Mutations in a nanobody against a Rhodothermus marinus excisionase-family DNA binding domain protein

A positively charged arginine, set in a short loop between helices, marks the site on the target, an excisionase-family DNA binding domain protein from Rhodothermus marinus. All structures and outcomes here are computed predictions, untested by experiment.

Target: MLKAEKEQRLDPLLLTPREVCALLRIGRTTLWELRRRGLLRAVYVGRSPRFRREDVEQLVERLAVKSPIE

Starting nanobody: QVQLQESGGGLVQAGGSLRLSCAASRSSSNPVLYNWYRQPPGMQRELVATIYSYGRIRYADSVKGRFTISRDRARNTVYLQMNSLKPEDTGVYYCNAKQFDPRELDLPSYWGQGTQVTVSS

Structure prediction before any mutation:
Amino acid sequence: MLKAEKEQRLDPLLLTPREVCALLRIGRTTLWELRRRGLLRAVYVGRSPRFRREDVEQLVERLAVKSPIE
Amino acid sequence: QVQLQESGGGLVQAGGSLRLSCAASRSSSNPVLYNWYRQPPGMQRELVATIYSYGRIRYADSVKGRFTISRDRARNTVYLQMNSLKPEDTGVYYCNAKQFDPRELDLPSYWGQGTQVTVSS
């Protein structure tokens, strides 16, 4: 019981589209484009798209490495 | 386009502390991450610390336990607290921000002008 309640305070493993947009500081059009190009894949809970937090964070890290100094 | 201005550099003796600030201009900027880089004399720029918009923080091994990056969202300012400074920490420290470019789907960088940190033995 007590340990399950403490785990509710961890970062969620799956994010909604709104949460992804907030986390990445992007709009819905950009999220749609990321999905269209296969850069970020949704998983579904019923008909609702969700995104693995680890996939979202890894995308940021991959993009950040491409141009470390310009 | 975000504009960044560093401050807080100076001359300090080994073992001392400094706090660098990076003020981000313009409310229209929306960086997904901020970096501190440093350029030691005669060397290439090297990454020191990163703070992501989602709260993750990373440090170069050479500064772990001595440096702390943090963010004040209300002031649009990122800090680098540098403790236990060593002569090898000497260099120009640059603030860097990355913001998503929806056209290119990449993270272009925006740089400040740099602030000098000199650690004397």
């Amino acid at each position: 019981m007590l340990k399950a309640e403490k785990e509710q305070r961890l970062d969620p493993l799956l994010l909604t589209p709104r949460e992804v947009c907030a986390l990445l500081r992007i709009g819905r059009t950009t999220l749609w484009e990321l999905r269209r190009r296969g850069l970020l894949r949704a998983v579904y809970v019923g008909r609702s798209p969700r995104f693995r937090r680890e996939d979202v964070e890894q995308l940021v890290e991959r993009l950040a490495v491409k141009s470390p100094i310009e | 386009q975000v504009q960044l201005q560093e401050s807080g550099g100076g001359l300090v003796q080994a073992g001392g502390s400094l706090r660098l600030s990076c003020a981000a201009s313009r409310s229209s900027s929306n960086p997904v991450l901020y970096n501190w880089y440093r350029q030691p004399p005669g060397m290439q720029r090297e990454l020191v610390a990163t703070i992501y918009s989602y709260g993750r923080i990373r440090y170069a091994d050479s500064v772990k336990g001595r440096f702390t990056i943090s963010r004040d969202r209300a002031r649009n300012t990122v800090y680098l607290q540098m403790n236990s400074l060593k002569p090898e920490d000497t260099g120009v420290y640059y603030c860097n921000a990355k913001q998503f470019d929806p056209r290119e789907l990449d993270l272009p960088s925006y740089w400040g002008q740099g602030t000098q940190v000199t650690v004397s033995s």

Numbering is sequential along each chain, without an antibody scheme. The arginine is target Arg25, flanked by the nonpolar Leu23, Leu24 and Ile26; the site also takes in helical residues from Glu57 to Ala64. Every mutation is in the binder, and each mutant is compared with the baseline, the best design so far.

Mutant 1. On this prediction, Lys98Leu + Phe100Tyr would make binding much weaker. In CDR3, Lys98 lies against target Ala64 and hydrogen bonds to the Ser67 backbone, while Phe100 nestles among target Ile26, Thr30, Leu34 and Leu63. Leucine cannot make that side-chain bond, and tyrosine brings a hydroxyl to a largely nonpolar patch. Either could be costly, but the mutant has no reliable pose to inspect.

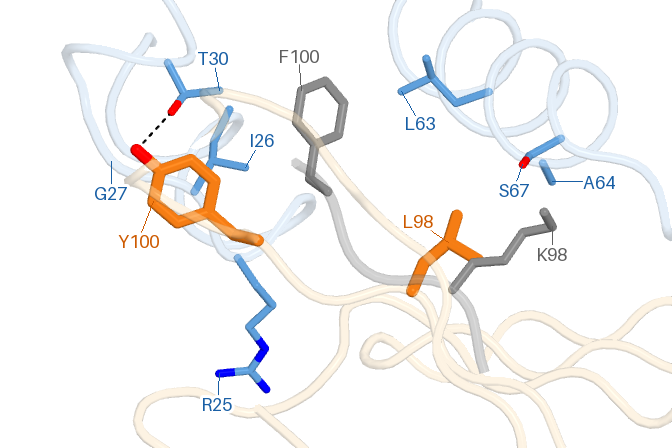
Lys98Leu + Phe100Tyr near target Ile26, Leu63, Ala64 and Ser67, with old side chains gray, new ones orange and target residues blue. Throughout, dashed lines are the polar contacts of just the one model drawn; the discussion ignores those that don't recur across predictions.

Mutant 2. The binder with Asn30Gly + Tyr54Trp is a stronger predicted hit than the starting design. In CDR1, Gly30 gives up the asparagine's hydrogen bond and packing with target Arg25. In CDR2, Trp54 keeps the tyrosine's contacts with target Leu23 and Glu57, reaches Val60 and hydrogen bonds to Glu57. A broad ring with an NH donor plausibly suits this part greasy, part acidic surface, though the mutations are not separated. Both enter the baseline.

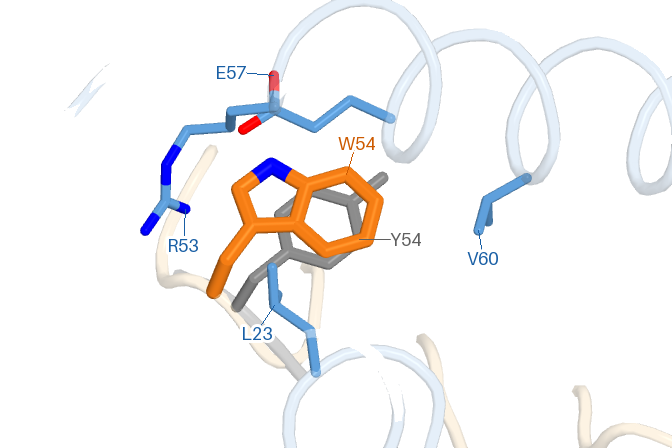
Tyr54Trp with target Leu23, Glu57 and Val60.

Mutant 3. Under Gly30Pro + Leu107Lys, modelled binding is much worse. Gly30 only grazes target Arg25, whereas Leu107 in CDR3 covers target Val60, Leu63 and Ala64. No dependable pose emerges. Proline may constrain CDR1, and lysine may put a charge against a nonpolar helix face.

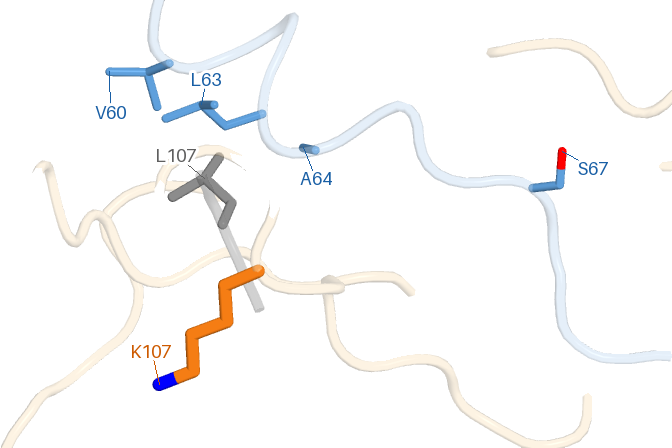
Leu107Lys beside target Val60, Leu63 and Ala64.

Mutant 4. Introducing Ser29Glu + Phe100Ile raises the binder's predicted affinity. Ser29 in CDR1 scarcely meets target Arg25, but Glu29 rests on Ile26 and hydrogen bonds to the Gly27 backbone. The backbone of binder Pro31 also gains a bond to Arg25, and binder Arg73 no longer sits close to that like charge. Ile100 retains target Leu24 and Ile26 but loses Leu63. Better anchoring of CDR1 may outweigh this and the loss of the binder's Arg56 salt bridge to target Glu57 and Leu107 contact with target Val60. Both mutations are carried forward.

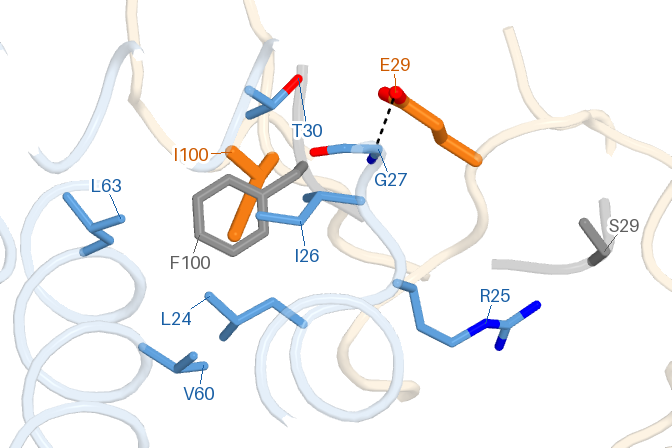
Ser29Glu + Phe100Ile around target Leu24, Arg25, Ile26 and Gly27.

Mutant 5. For Leu107Met + Ser109His, the computed outcome is negative for binding. Met107 adds target Val60 and a backbone bond to Ser67 to the leucine's contacts. His109, replacing a CDR3 serine with no steady partner, touches target Ile69 and bonds to the Pro68 backbone. However, binder Glu29 leaves target Ile26, Leu105 leaves target Glu33 and Leu34, and Arg73 again approaches target Arg25. The local gains seem to be paid for elsewhere, and the baseline stands.

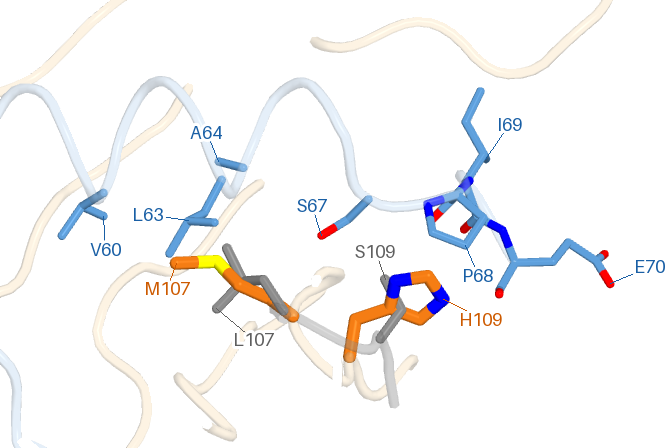
Leu107Met + Ser109His along target Val60, Leu63, Ser67, Pro68 and Ile69.

Mutant 6. Gly30Arg + Tyr52Phe would, by this prediction, weaken binding greatly. In CDR2, Phe52 lies on target Val60 and Glu61 just as the tyrosine does. Arg30, unlike glycine, presses a positive charge against target Arg25, and binder Arg73 is close by too. Binder Glu29 loses its packing on target Ile26, and Pro31 its bond to Arg25. Repulsion that unsettles CDR1 is the likelier cause.

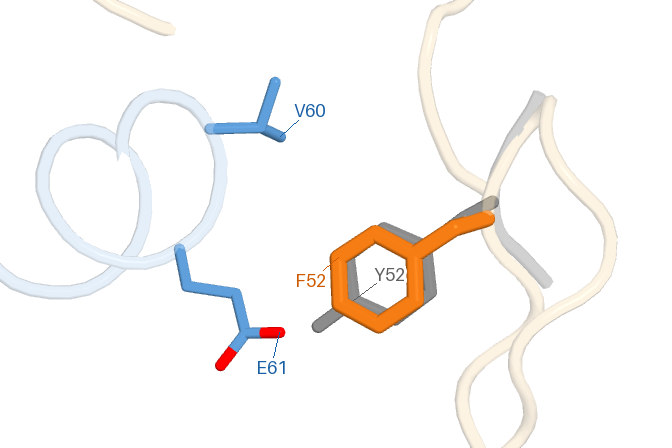
Tyr52Phe against target Val60 and Glu61.

Mutant 7. The binder with Glu29Ser + Pro102Tyr is a far weaker predicted hit than the baseline. Restoring serine removes the hold on target Ile26 and Gly27, and the bond from binder Pro31 to target Arg25 goes too. Tyr102 in CDR3 touches only target Thr30, as proline does, while binder Leu105 slips off target Glu33 and Leu34. This supports a role for Glu29, although the bulky tyrosine may share the blame.

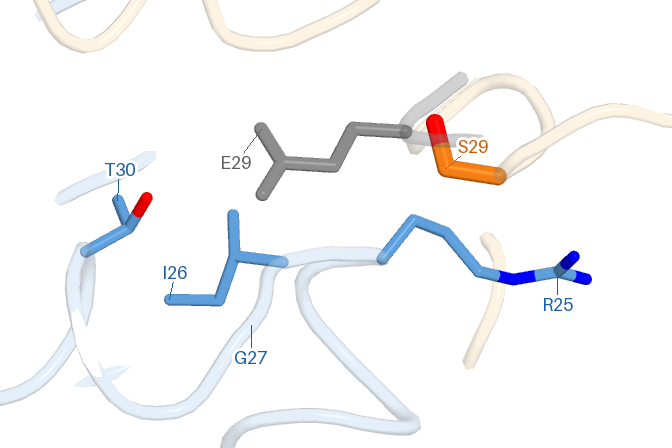
Glu29Ser near target Arg25, Ile26 and Gly27.

Mutant 8. With Leu33Ile + Tyr52Arg + Arg103Ile, binding is expected to be much worse. In the baseline, Tyr52 packs on target Val60 and Glu61, Leu33 in CDR1 brushes target Val60 and Ala64, and Arg103 in CDR3 hardly reaches target Arg37. The mutant cannot be placed with confidence, and these contacts do not explain the size of the drop.

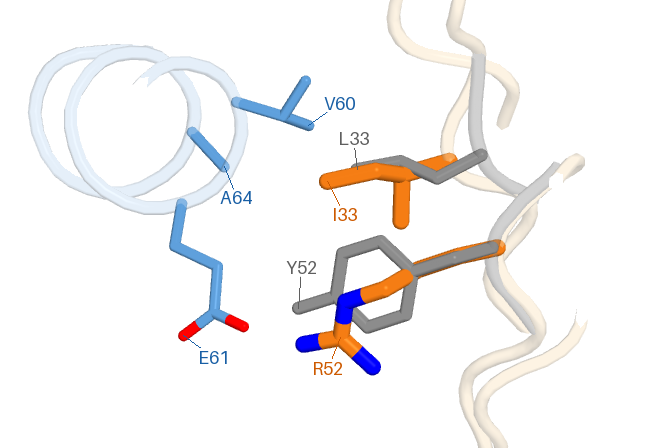
Leu33Ile + Tyr52Arg laid onto the earlier design's pose, with target Val60, Glu61 and Ala64.

Mutant 9. Introducing Leu33Ile + Tyr52Arg + Glu104Thr raises computed affinity. The pose shifts, Ile33 settles on target Val60, and Arg52 trades the tyrosine's packing for a salt bridge with target Glu61, which binder Arg58 relinquishes. Thr104 in CDR3 loses the backbone bond that Glu104 makes to target Arg37. Mutant 8 shares the first two mutations, so the contrast points to losing Arg103 there, gaining Thr104 here, or both. All three join the baseline.

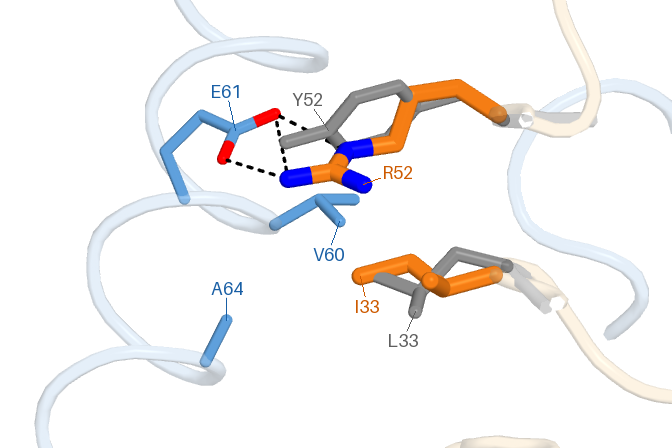
Leu33Ile + Tyr52Arg facing target Val60, Glu61 and Ala64.

Mutant 10. For Pro102Leu + Arg103Leu + Leu107Tyr, the computed result is strongly negative for binding. The pose moves again. Replacing residues that make little contact, Leu102 reaches target Leu24, Leu34 and Leu59, and Leu103 spreads over target Thr30, Glu33, Leu34 and Arg37. But Tyr107 keeps only a faint touch on target Leu63, losing Ala64 and the backbone bond to Ser67, and binder Val32 leaves target Leu24 and Val60. The new packing apparently fails to make up for the displaced contacts.

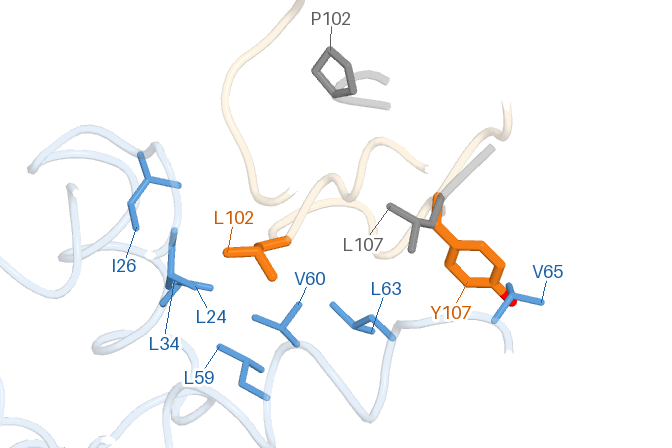
Pro102Leu + Leu107Tyr, with the old binder laid onto the new pose, near target Leu24, Leu34, Leu59 and Leu63.

Mutant 11. As predicted here, Gly30Gln + Trp54Gln would make binding far weaker. Gly30 in this baseline forms a backbone-to-backbone hydrogen bond with target Arg25, and Trp54 covers target Leu23, Glu57 and Val60. With no trustworthy pose, the cause is uncertain: a side chain at position 30 may hinder the close approach, and glutamine lacks the ring's broad surface.

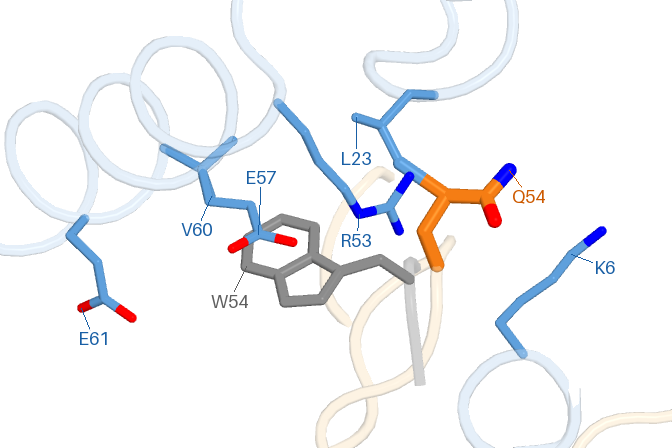
Trp54Gln beside target Leu23, Glu57 and Val60.

Mutant 12. The binder with Gly30Gln + Val32Phe is a much weaker modelled hit than the baseline, again without a settled pose. Val32 in CDR1 fits against target Leu24 and Val60, where phenylalanine may be too large. The recurrence of Gly30Gln casts suspicion on it, but it is never tested alone.

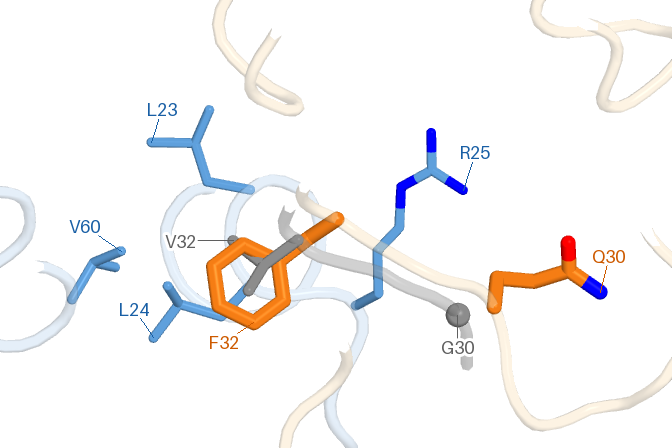
Gly30Gln + Val32Phe near target Leu24, Arg25 and Val60.

Mutant 13. Under Arg52Leu + Trp54Leu, predicted binding is far worse. Leu52 touches target Val60 but cannot form the salt bridge to Glu61, which returns to binder Arg58. Leu54 keeps target Leu23 and Glu57 and exchanges Val60 for Val56, while binder Lys98 loses its packing on target Ala64. Nonpolar contact alone seems a poor substitute for a charge and a large ring beside these glutamates.

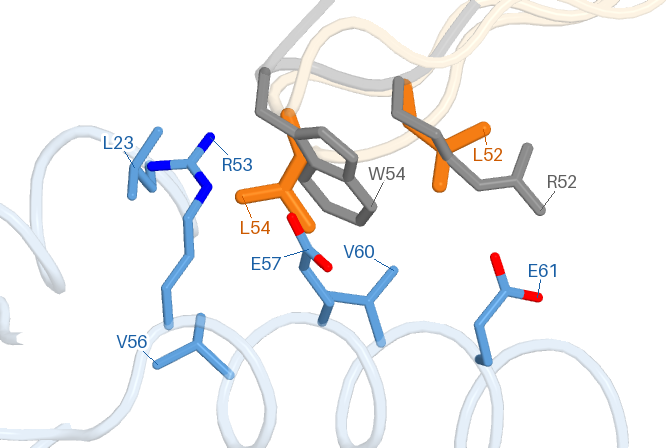
Arg52Leu + Trp54Leu with target Leu23, Val56, Glu57, Val60 and Glu61.

Mutant 14. Introducing Leu105Met + Leu107Arg sharply lowers expected affinity and leaves the pose unresolved. In the baseline, Leu105 sits among target Glu33, Leu34, Arg37 and Leu39, and Leu107 lies on target Leu63 and Ala64. As in mutant 3, a charge at position 107 probably suits that surface poorly; the more flexible methionine may also fit less snugly.

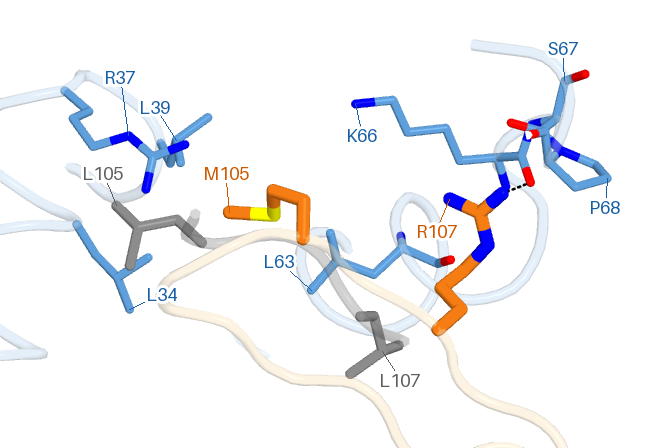
Leu105Met + Leu107Arg near target Leu34, Arg37, Leu39 and Leu63.

Mutant 15. For Ser53Leu + Thr104Ser + Ser109Lys, the computed outcome is heavily negative for binding, with no convincing pose. Ser53 in CDR2 hydrogen bonds to the backbone of target Leu23, whereas Thr104 and Ser109 only skim target Arg37 and Ile69, respectively. Replacing that small hydroxyl side chain with a bulky nonpolar one is the most evident suspect.

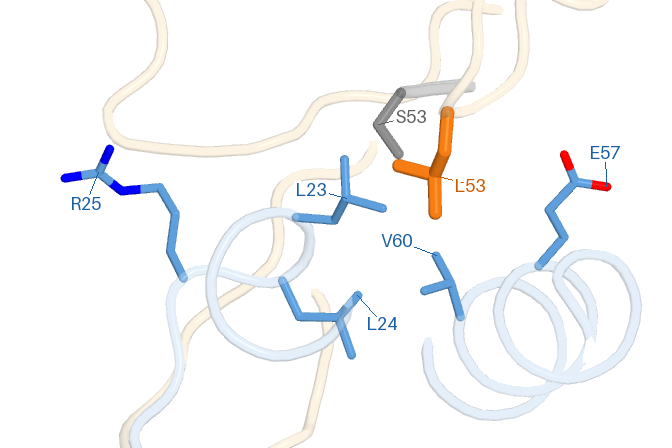
Ser53Leu beside target Leu23, Leu24 and Arg25.

Mutant 16. On this prediction, Leu105Ile + Ser109Leu would make binding much weaker. Isoleucine branches nearer the backbone and may not reproduce the leucine's fit against target Leu34 and Leu39. Ser109 makes little contact, yet every mutant that changes it fares worse, so its replacement could matter too. No reliable pose is available to decide.

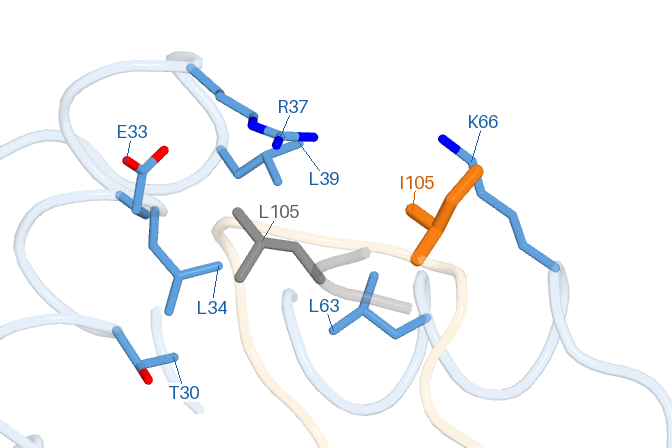
Leu105Ile laid onto the earlier design's pose, with target Glu33, Leu34, Arg37 and Leu39.

The best design overall is mutant 9, which carries Ser29Glu + Asn30Gly + Leu33Ile + Tyr52Arg + Tyr54Trp + Phe100Ile + Glu104Thr. It is predicted to bind far better than the starting design, with a confidently modelled interface.

Final nanobody: QVQLQESGGGLVQAGGSLRLSCAASRSSEGPVIYNWYRQPPGMQRELVATIRSWGRIRYADSVKGRFTISRDRARNTVYLQMNSLKPEDTGVYYCNAKQIDPRTLDLPSYWGQGTQVTVSS

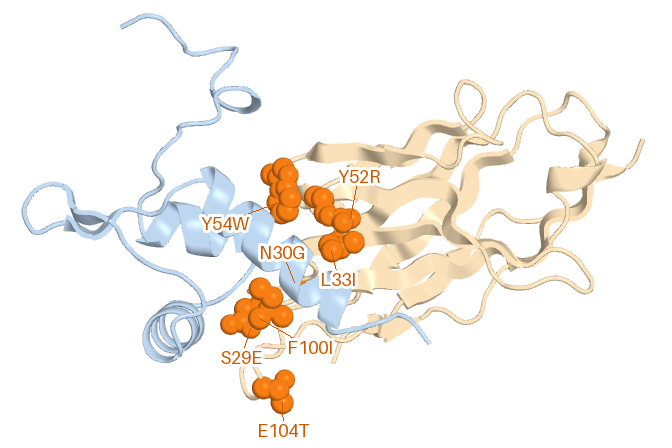
The whole final complex, with the target pale blue, the binder pale orange and side chains that differ from the start as orange spheres.

The predictions favor a binder that meets the target's Arg25 loop through backbone bonds from Gly30 and Pro31, with Glu29 against target Ile26 and Gly27. They favor medium-sized aliphatic side chains on the nonpolar surface: Val32 and Ile33 at target Val60, Ile100 at target Leu24, Ile26 and Leu63, Leu105 at target Leu34 and Leu39, and Leu107 at target Leu63 and Ala64. In CDR2, the preferred set is a positive Arg52 for target Glu61, a small polar Ser53 for the target Leu23 backbone, and a large aromatic Trp54 over target Leu23, Glu57 and Val60. Binder Lys98 bonds to the target Ser67 backbone, and framework Tyr37 and Trp111 lie against target Ile69.

Because mutations come in groups, these preferences are inferences. The predictions argue against added positive charge beside target Arg25, charge at binder position 107, extra bulk at binder positions 30, 32 and 53, and new CDR3 contacts that come at the expense of established ones.